# Tuning a nanobody against 6-carboxy-5,6,7,8-tetrahydropterin synthase

The target is 6-carboxy-5,6,7,8-tetrahydropterin synthase, an enzyme from bacteria of the family Syntrophomonadaceae. The site spans helices and neighbouring loops, with aromatic and aliphatic side chains alongside charged ones.

Target sequence: MPYYLTVSQNFEAAHYLSGYSGNCANIHGHTWKVEVTIVGSQLDSIGMLVDFRDIRRELAAVLVQFDHALINEIAPFDKINPTSENLAFFIYQHMKGQFAGYRLESVKVWESEHAWAVYKEEE

The binder is a nanobody, numbered sequentially along its chain, and it starts as: QLQLVESGGGLVQAGGSMRLSCAASGFTDNYLMGWHRQAPGKQRELVAKIYGYRIRYDDSVKGRFTISRDNTKNTVYLQMNSLKVEDTAVYYCAAIGVLPEDLNDYWGQGTQVTVSS

Backbone model:
């Protein structure tokens, strides 16, 4: 029976979307929210799957490059648009394999309090 | 298709040093490059990773191991200092795609590192 653990972290960054026909084609700033969910079944002797602080520390290490920055200047977003979808994939690829004994289930990137993109691998 | 070949493993005494190399068959610019290790009976674990100029280490090796890359040779290195018996493992080089168009992860065959007391 699997347990699902989620941590979230925010960062402040600007971006623009090349080829978009609306206001997003211009540089604009966001508060970005990222949620990382891991899954596993084996609890340790005190009933924990993993320490949330460990997940949060690794997520912070991925996000720090984007904080207070223009994402379009940071590879690979100098080559592809920094959309919520592409950020979710990037963060997923950097986070997977970080935590022995459990699996990275998904990465969610919130564009606003009402909209988000999720990346997860197919089984 | 990117191919990765590790070299530089072997036997070393505790406290010693060793440098691993990972030769790639092509450009590694668009990959998150890393070293993982697997000790007998344990799951594979991250040791170090590098993307652009960003470098991250597992806490168990921080301060002892250094990852670096030479893009002119398409090669990633792991300098391992102050080796401990618990560092004994098969070390694997990995290339993880960060662009959605490349969903493949590439792994080398591994190189054995044995640290004797």

All structures and binding effects here are computed rather than measured, with variants compared by a modelled interface score.

## 1. What do R56E and P100Q do together?

Binder R56, in CDR2, forms a salt bridge with target E58 and rests on A61, close to R57. Binder P100, in CDR3, lies against target F89.

Predicted affinity decreases sharply, and the starting design remains the current lead. The variant cannot be placed reliably. Charge repulsion from E58 or a lost nonpolar contact could be responsible, but the two mutations cannot be separated here.

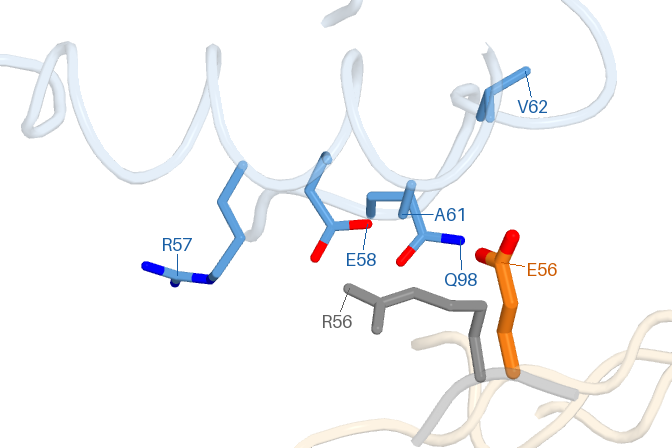
R56E, with the old side chain gray, the new one orange, and target R57, E58 and A61 in blue. Throughout, dashed lines are the polar contacts of just the one model drawn; only those that persist from model to model count as bonds in the text.

## 2. How does L32Y fare?

Binder L32, in CDR1, sits against H94 on a target helix. With tyrosine there, the nanobody is predicted to bind more weakly, so leucine stays. No dependable pose emerges, though the ring may simply be too large.

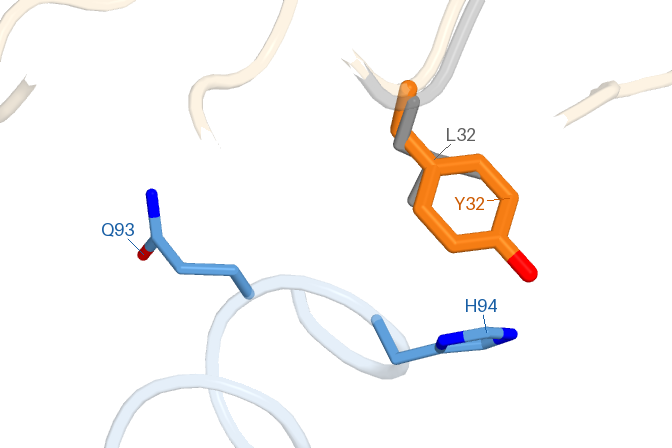
L32Y beside target Q93 and H94.

## 3. What about L32I?

This mutation swaps the same leucine, on target H94, for its isomer. It is expected to enhance affinity, and the variant becomes the current lead.

Binder I32 touches target Q93 as well as H94, although binder V98 loses its own H94 contact. Branching nearer the backbone probably fits this stretch of helix better.

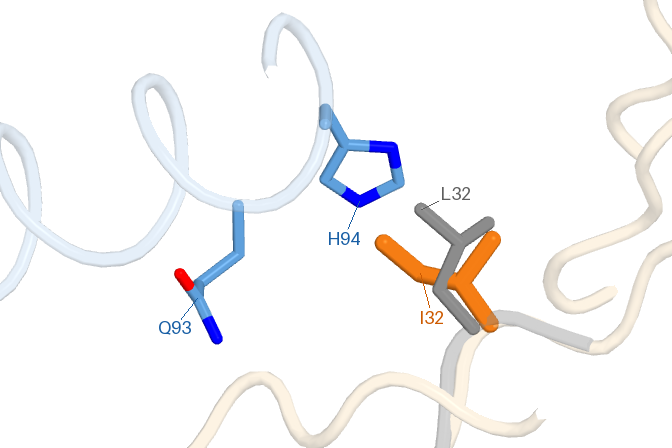
L32I beside target Q93 and H94.

## 4. What happens with I32Y and L99Y?

Binder I32 meets target Q93 and H94, while L99 in CDR3 covers target loop residues P76 and I80. The double tyrosine variant is far inferior by the score and is dropped. Its binding geometry is uncertain, but added bulk at both nonpolar contacts is a plausible cause.

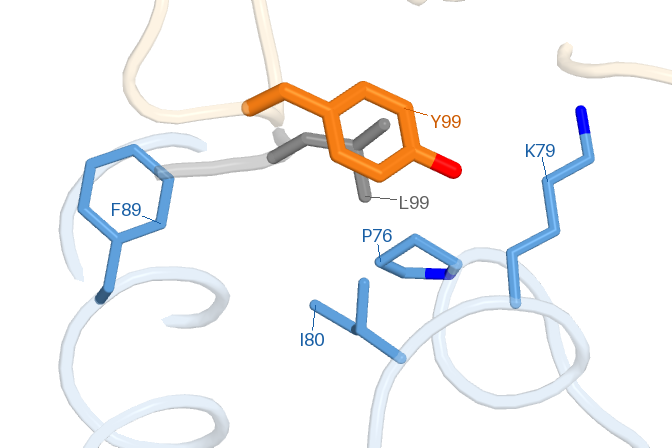
L99Y among target P76, K79, I80 and F89.

## 5. Does N30D change anything?

Binder N30, in CDR1, makes a hydrogen bond to target K79. Predicted affinity increases with aspartate, and N30D joins the current lead.

D30 lies against K79 and forms a salt bridge with it. The likely benefit is a complementary charge with almost no change in shape.

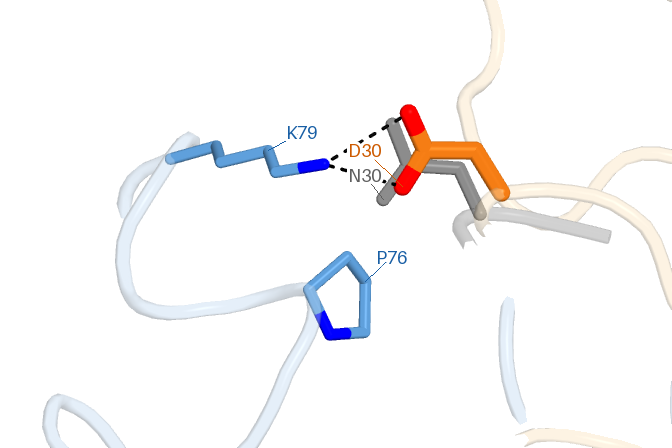
N30D near target P76 and K79.

## 6. What does L99Y do alone?

Binder L99 contacts target P76 and I80. Tyrosine is predicted to weaken binding and is not kept.

Y99 still touches both and also reaches target K79, so the contacts alone do not explain the loss. Leucine may match this nonpolar patch more closely.

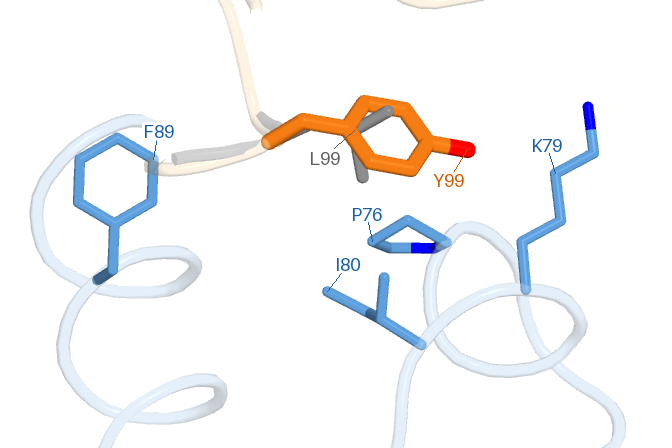
L99Y with target P76, K79, I80 and F89.

## 7. How does I32T compare?

Threonine replaces the binder isoleucine lying on target Q93 and H94. The variant is predicted to bind much more weakly, so I32 stays.

T32 only grazes H94, and binder R56 loses contact with target A61. Threonine branches like isoleucine but is shorter and polar, which suggests that this position also needs hydrophobic reach.

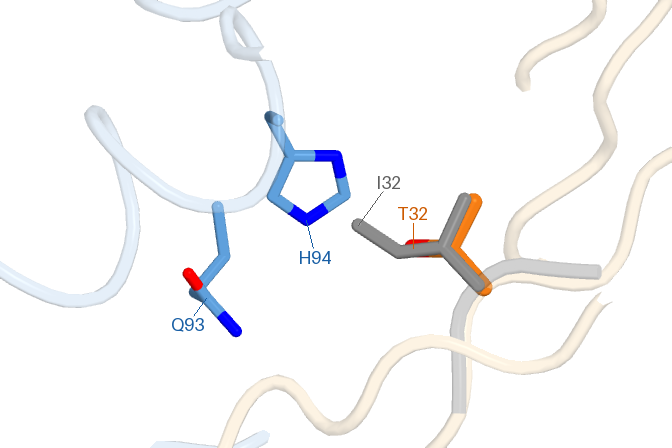
I32T beside target Q93 and H94.

## 8. What is the effect of D105Y?

Binder D105, in CDR3, pairs with target K96 but also sits near the like-charged target E121. The mutation is expected to reduce affinity greatly, and the current lead stands.

The modelled complex is too uncertain to read. Presumably the salt bridge is worth more than any relief from repulsion, though tyrosine's size could also matter.

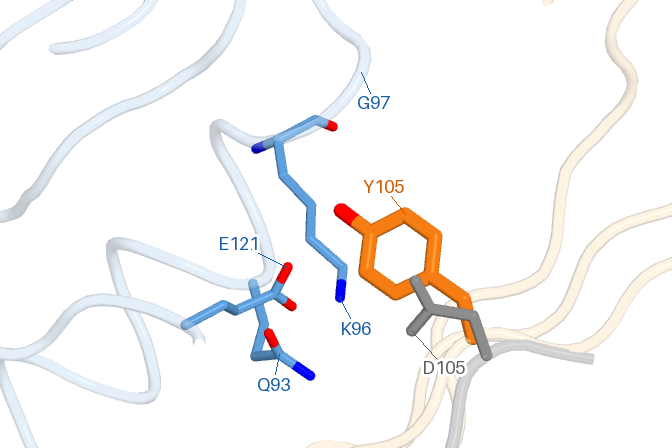
D105Y overlaid on the earlier design's pose, with target Q93, K96, G97 and E121.

## 9. Where does G97L rank?

Binder G97, in CDR3, hydrogen-bonds to target Q93 through its backbone. Leucine is far inferior by the score and is discarded. There is no trustworthy pose to inspect, but a bulky side chain might distort the CDR3 loop.

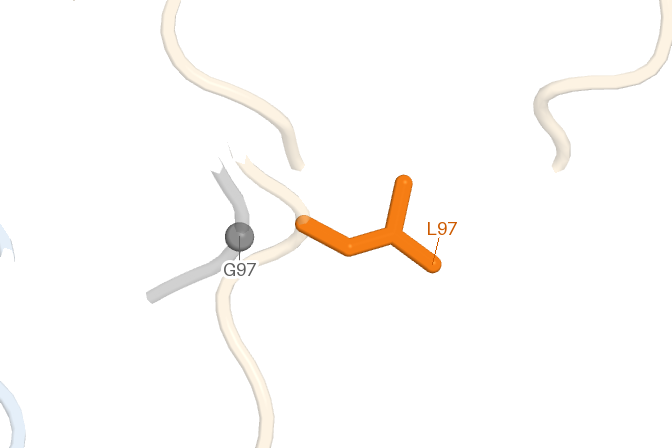
G97L overlaid on the earlier design's pose, with no target residue close enough to draw.

## 10. What follows from Y51K?

In the current lead, Y51 of CDR2 nestles against target F90 and H94. Lysine is predicted to weaken binding severely, so tyrosine remains. The variant's placement is unresolved, but a flexible, charged chain is probably a poor substitute for a ring on this aromatic surface.

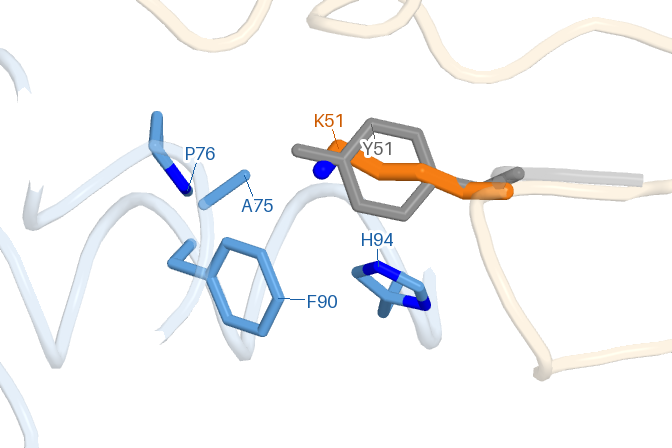
Y51K with target A75, P76, F90 and H94.

## 11. How do Y51H and D105Y combine?

Binder Y51 contacts target F90 and H94, and binder D105 bridges to target K96. Predicted affinity decreases steeply, and neither mutation is kept.

No reliable contacts can be assigned. Since D105Y alone already brings a large loss, this says little about histidine at position 51.

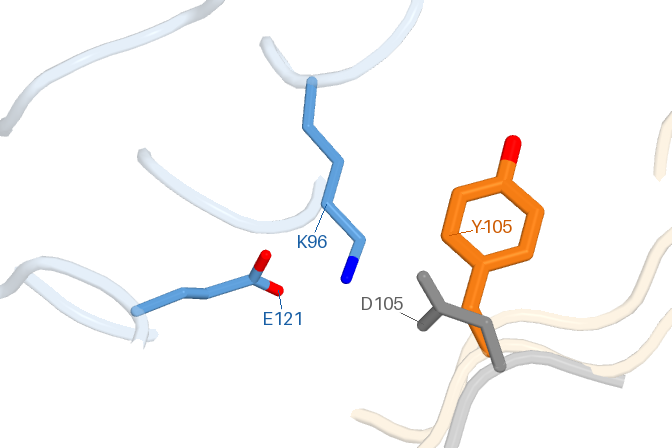
D105Y overlaid on the earlier design's pose, near target K96 and E121.

## 12. Does R54K make a difference?

Here binder R54, in CDR2, hydrogen-bonds to target H94 and the backbone of A61, and touches V62. Predicted affinity is essentially unchanged, so the current lead keeps arginine.

K54 retains the backbone bond and leans on target Q65. Either long, positive side chain seems adequate.

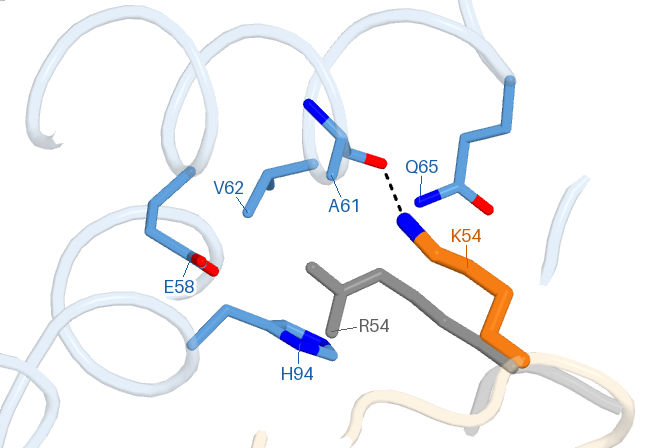
R54K among target A61, V62, Q65 and H94.

## 13. What comes of G52N with G97S?

Binder G52, in CDR2, has no consistent target contact, while binder G97 makes its backbone bond to target Q93. This variant is predicted to bind more tightly, and both mutations enter the current lead.

N52 just brushes target A75, and S97 keeps the Q93 bond, so the contacts explain little. Replacing glycines may steady the loops, but neither mutation can be credited alone.

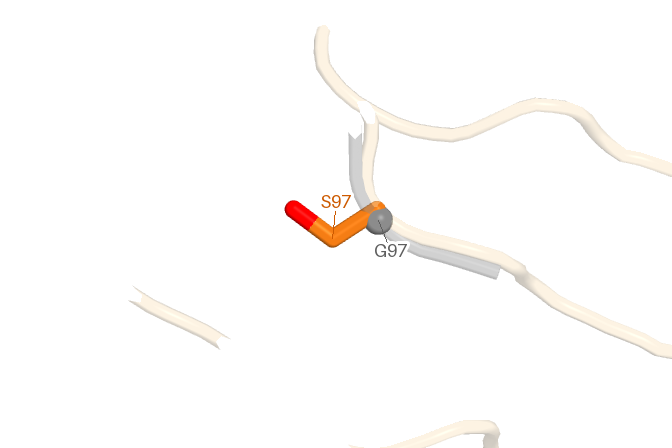
G97S, with no target residue near enough to be shown.

## 14. And R54Y?

Binder R54 now bonds to the backbone of target A61 and rests on Q65. Tyrosine is about equal by the score, and arginine stays.

Y54 lies against target A61, V62 and H94. That packing may offset the lost hydrogen bond.

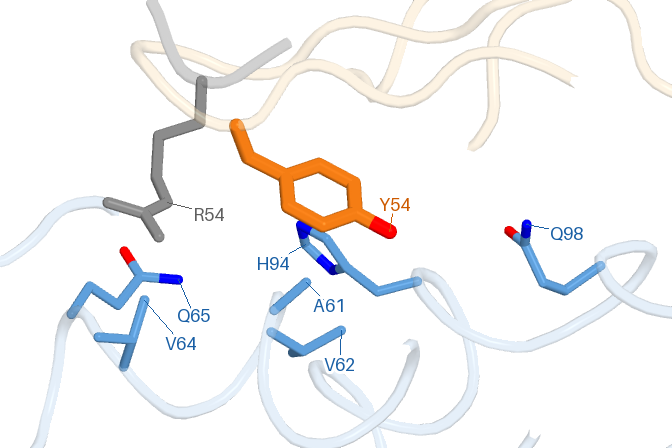
R54Y among target A61, V62, Q65 and H94.

## 15. What does R56I do?

Binder R56 pairs with target E58 and touches A61, with the target's positive R57 nearby. Isoleucine is expected to reduce affinity and is not adopted.

I56 makes only glancing contact with target E58 and Q98. Arginine's salt bridge and reach apparently outweigh the nearby like charge.

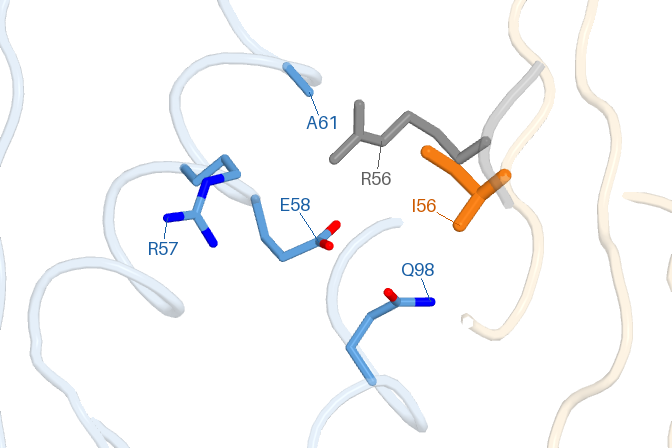
R56I with target R57, E58, A61 and Q98.

## 16. How does Y51V turn out?

Binder Y51 contacts target A75, F90 and H94 and hydrogen-bonds to the A75 backbone. With valine, predicted affinity decreases greatly, so the current lead is unchanged.

V51 reaches only H94. Elsewhere, binder N52 gains a hydrogen bond to target Q65 and binder R54 meets target V64, while binder Q43 loses its bond to the target G101 backbone. The new contacts apparently cannot make up for the missing ring and hydroxyl.

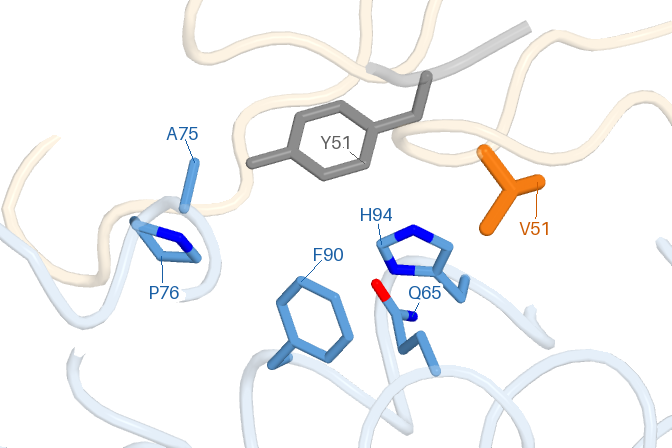
Y51V with target Q65, A75, P76, F90 and H94.

## What does this target want?

The best design overall is variant 13, which carries N30D, L32I, G52N and G97S and is predicted to bind far more tightly than the start.

Final sequence: QLQLVESGGGLVQAGGSMRLSCAASGFTDDYIMGWHRQAPGKQRELVAKIYNYRIRYDDSVKGRFTISRDNTKNTVYLQMNSLKVEDTAVYYCAAISVLPEDLNDYWGQGTQVTVSS

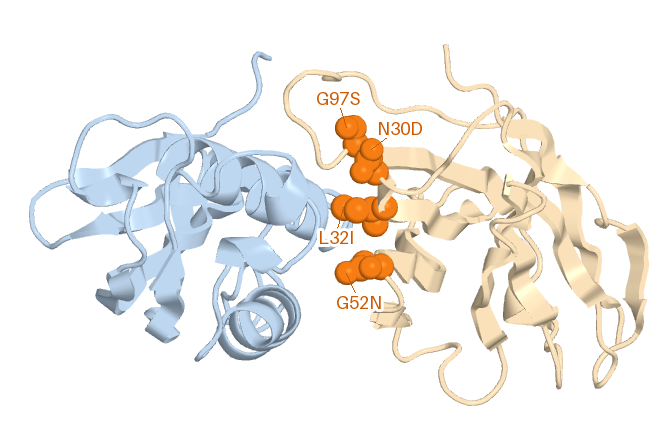
The final complex, with the target pale blue, the binder pale orange, and side chains that differ from the start as orange spheres.

The predictions favor close packing on the target helix bearing F89, F90, Q93 and H94. That means tyrosine at binder position 51 and a medium-sized hydrophobic residue at 32, with isoleucine the best of those tried. Binder V98, L99, P100 and L103 extend the nonpolar contact across target P76, I80, F89 and F90.

Around this core, they favor complementary charges: binder D30 for target K79, binder D105 for target K96, and binder R56 for target E58. Binder position 54 accepts arginine, lysine or tyrosine, and N52 and S97 are favored as a pair.

The changes to avoid, by these predictions, are tyrosine at binder positions 32, 99 or 105, threonine at 32, leucine at 97, lysine or valine at 51, and giving up the salt bridge at 56.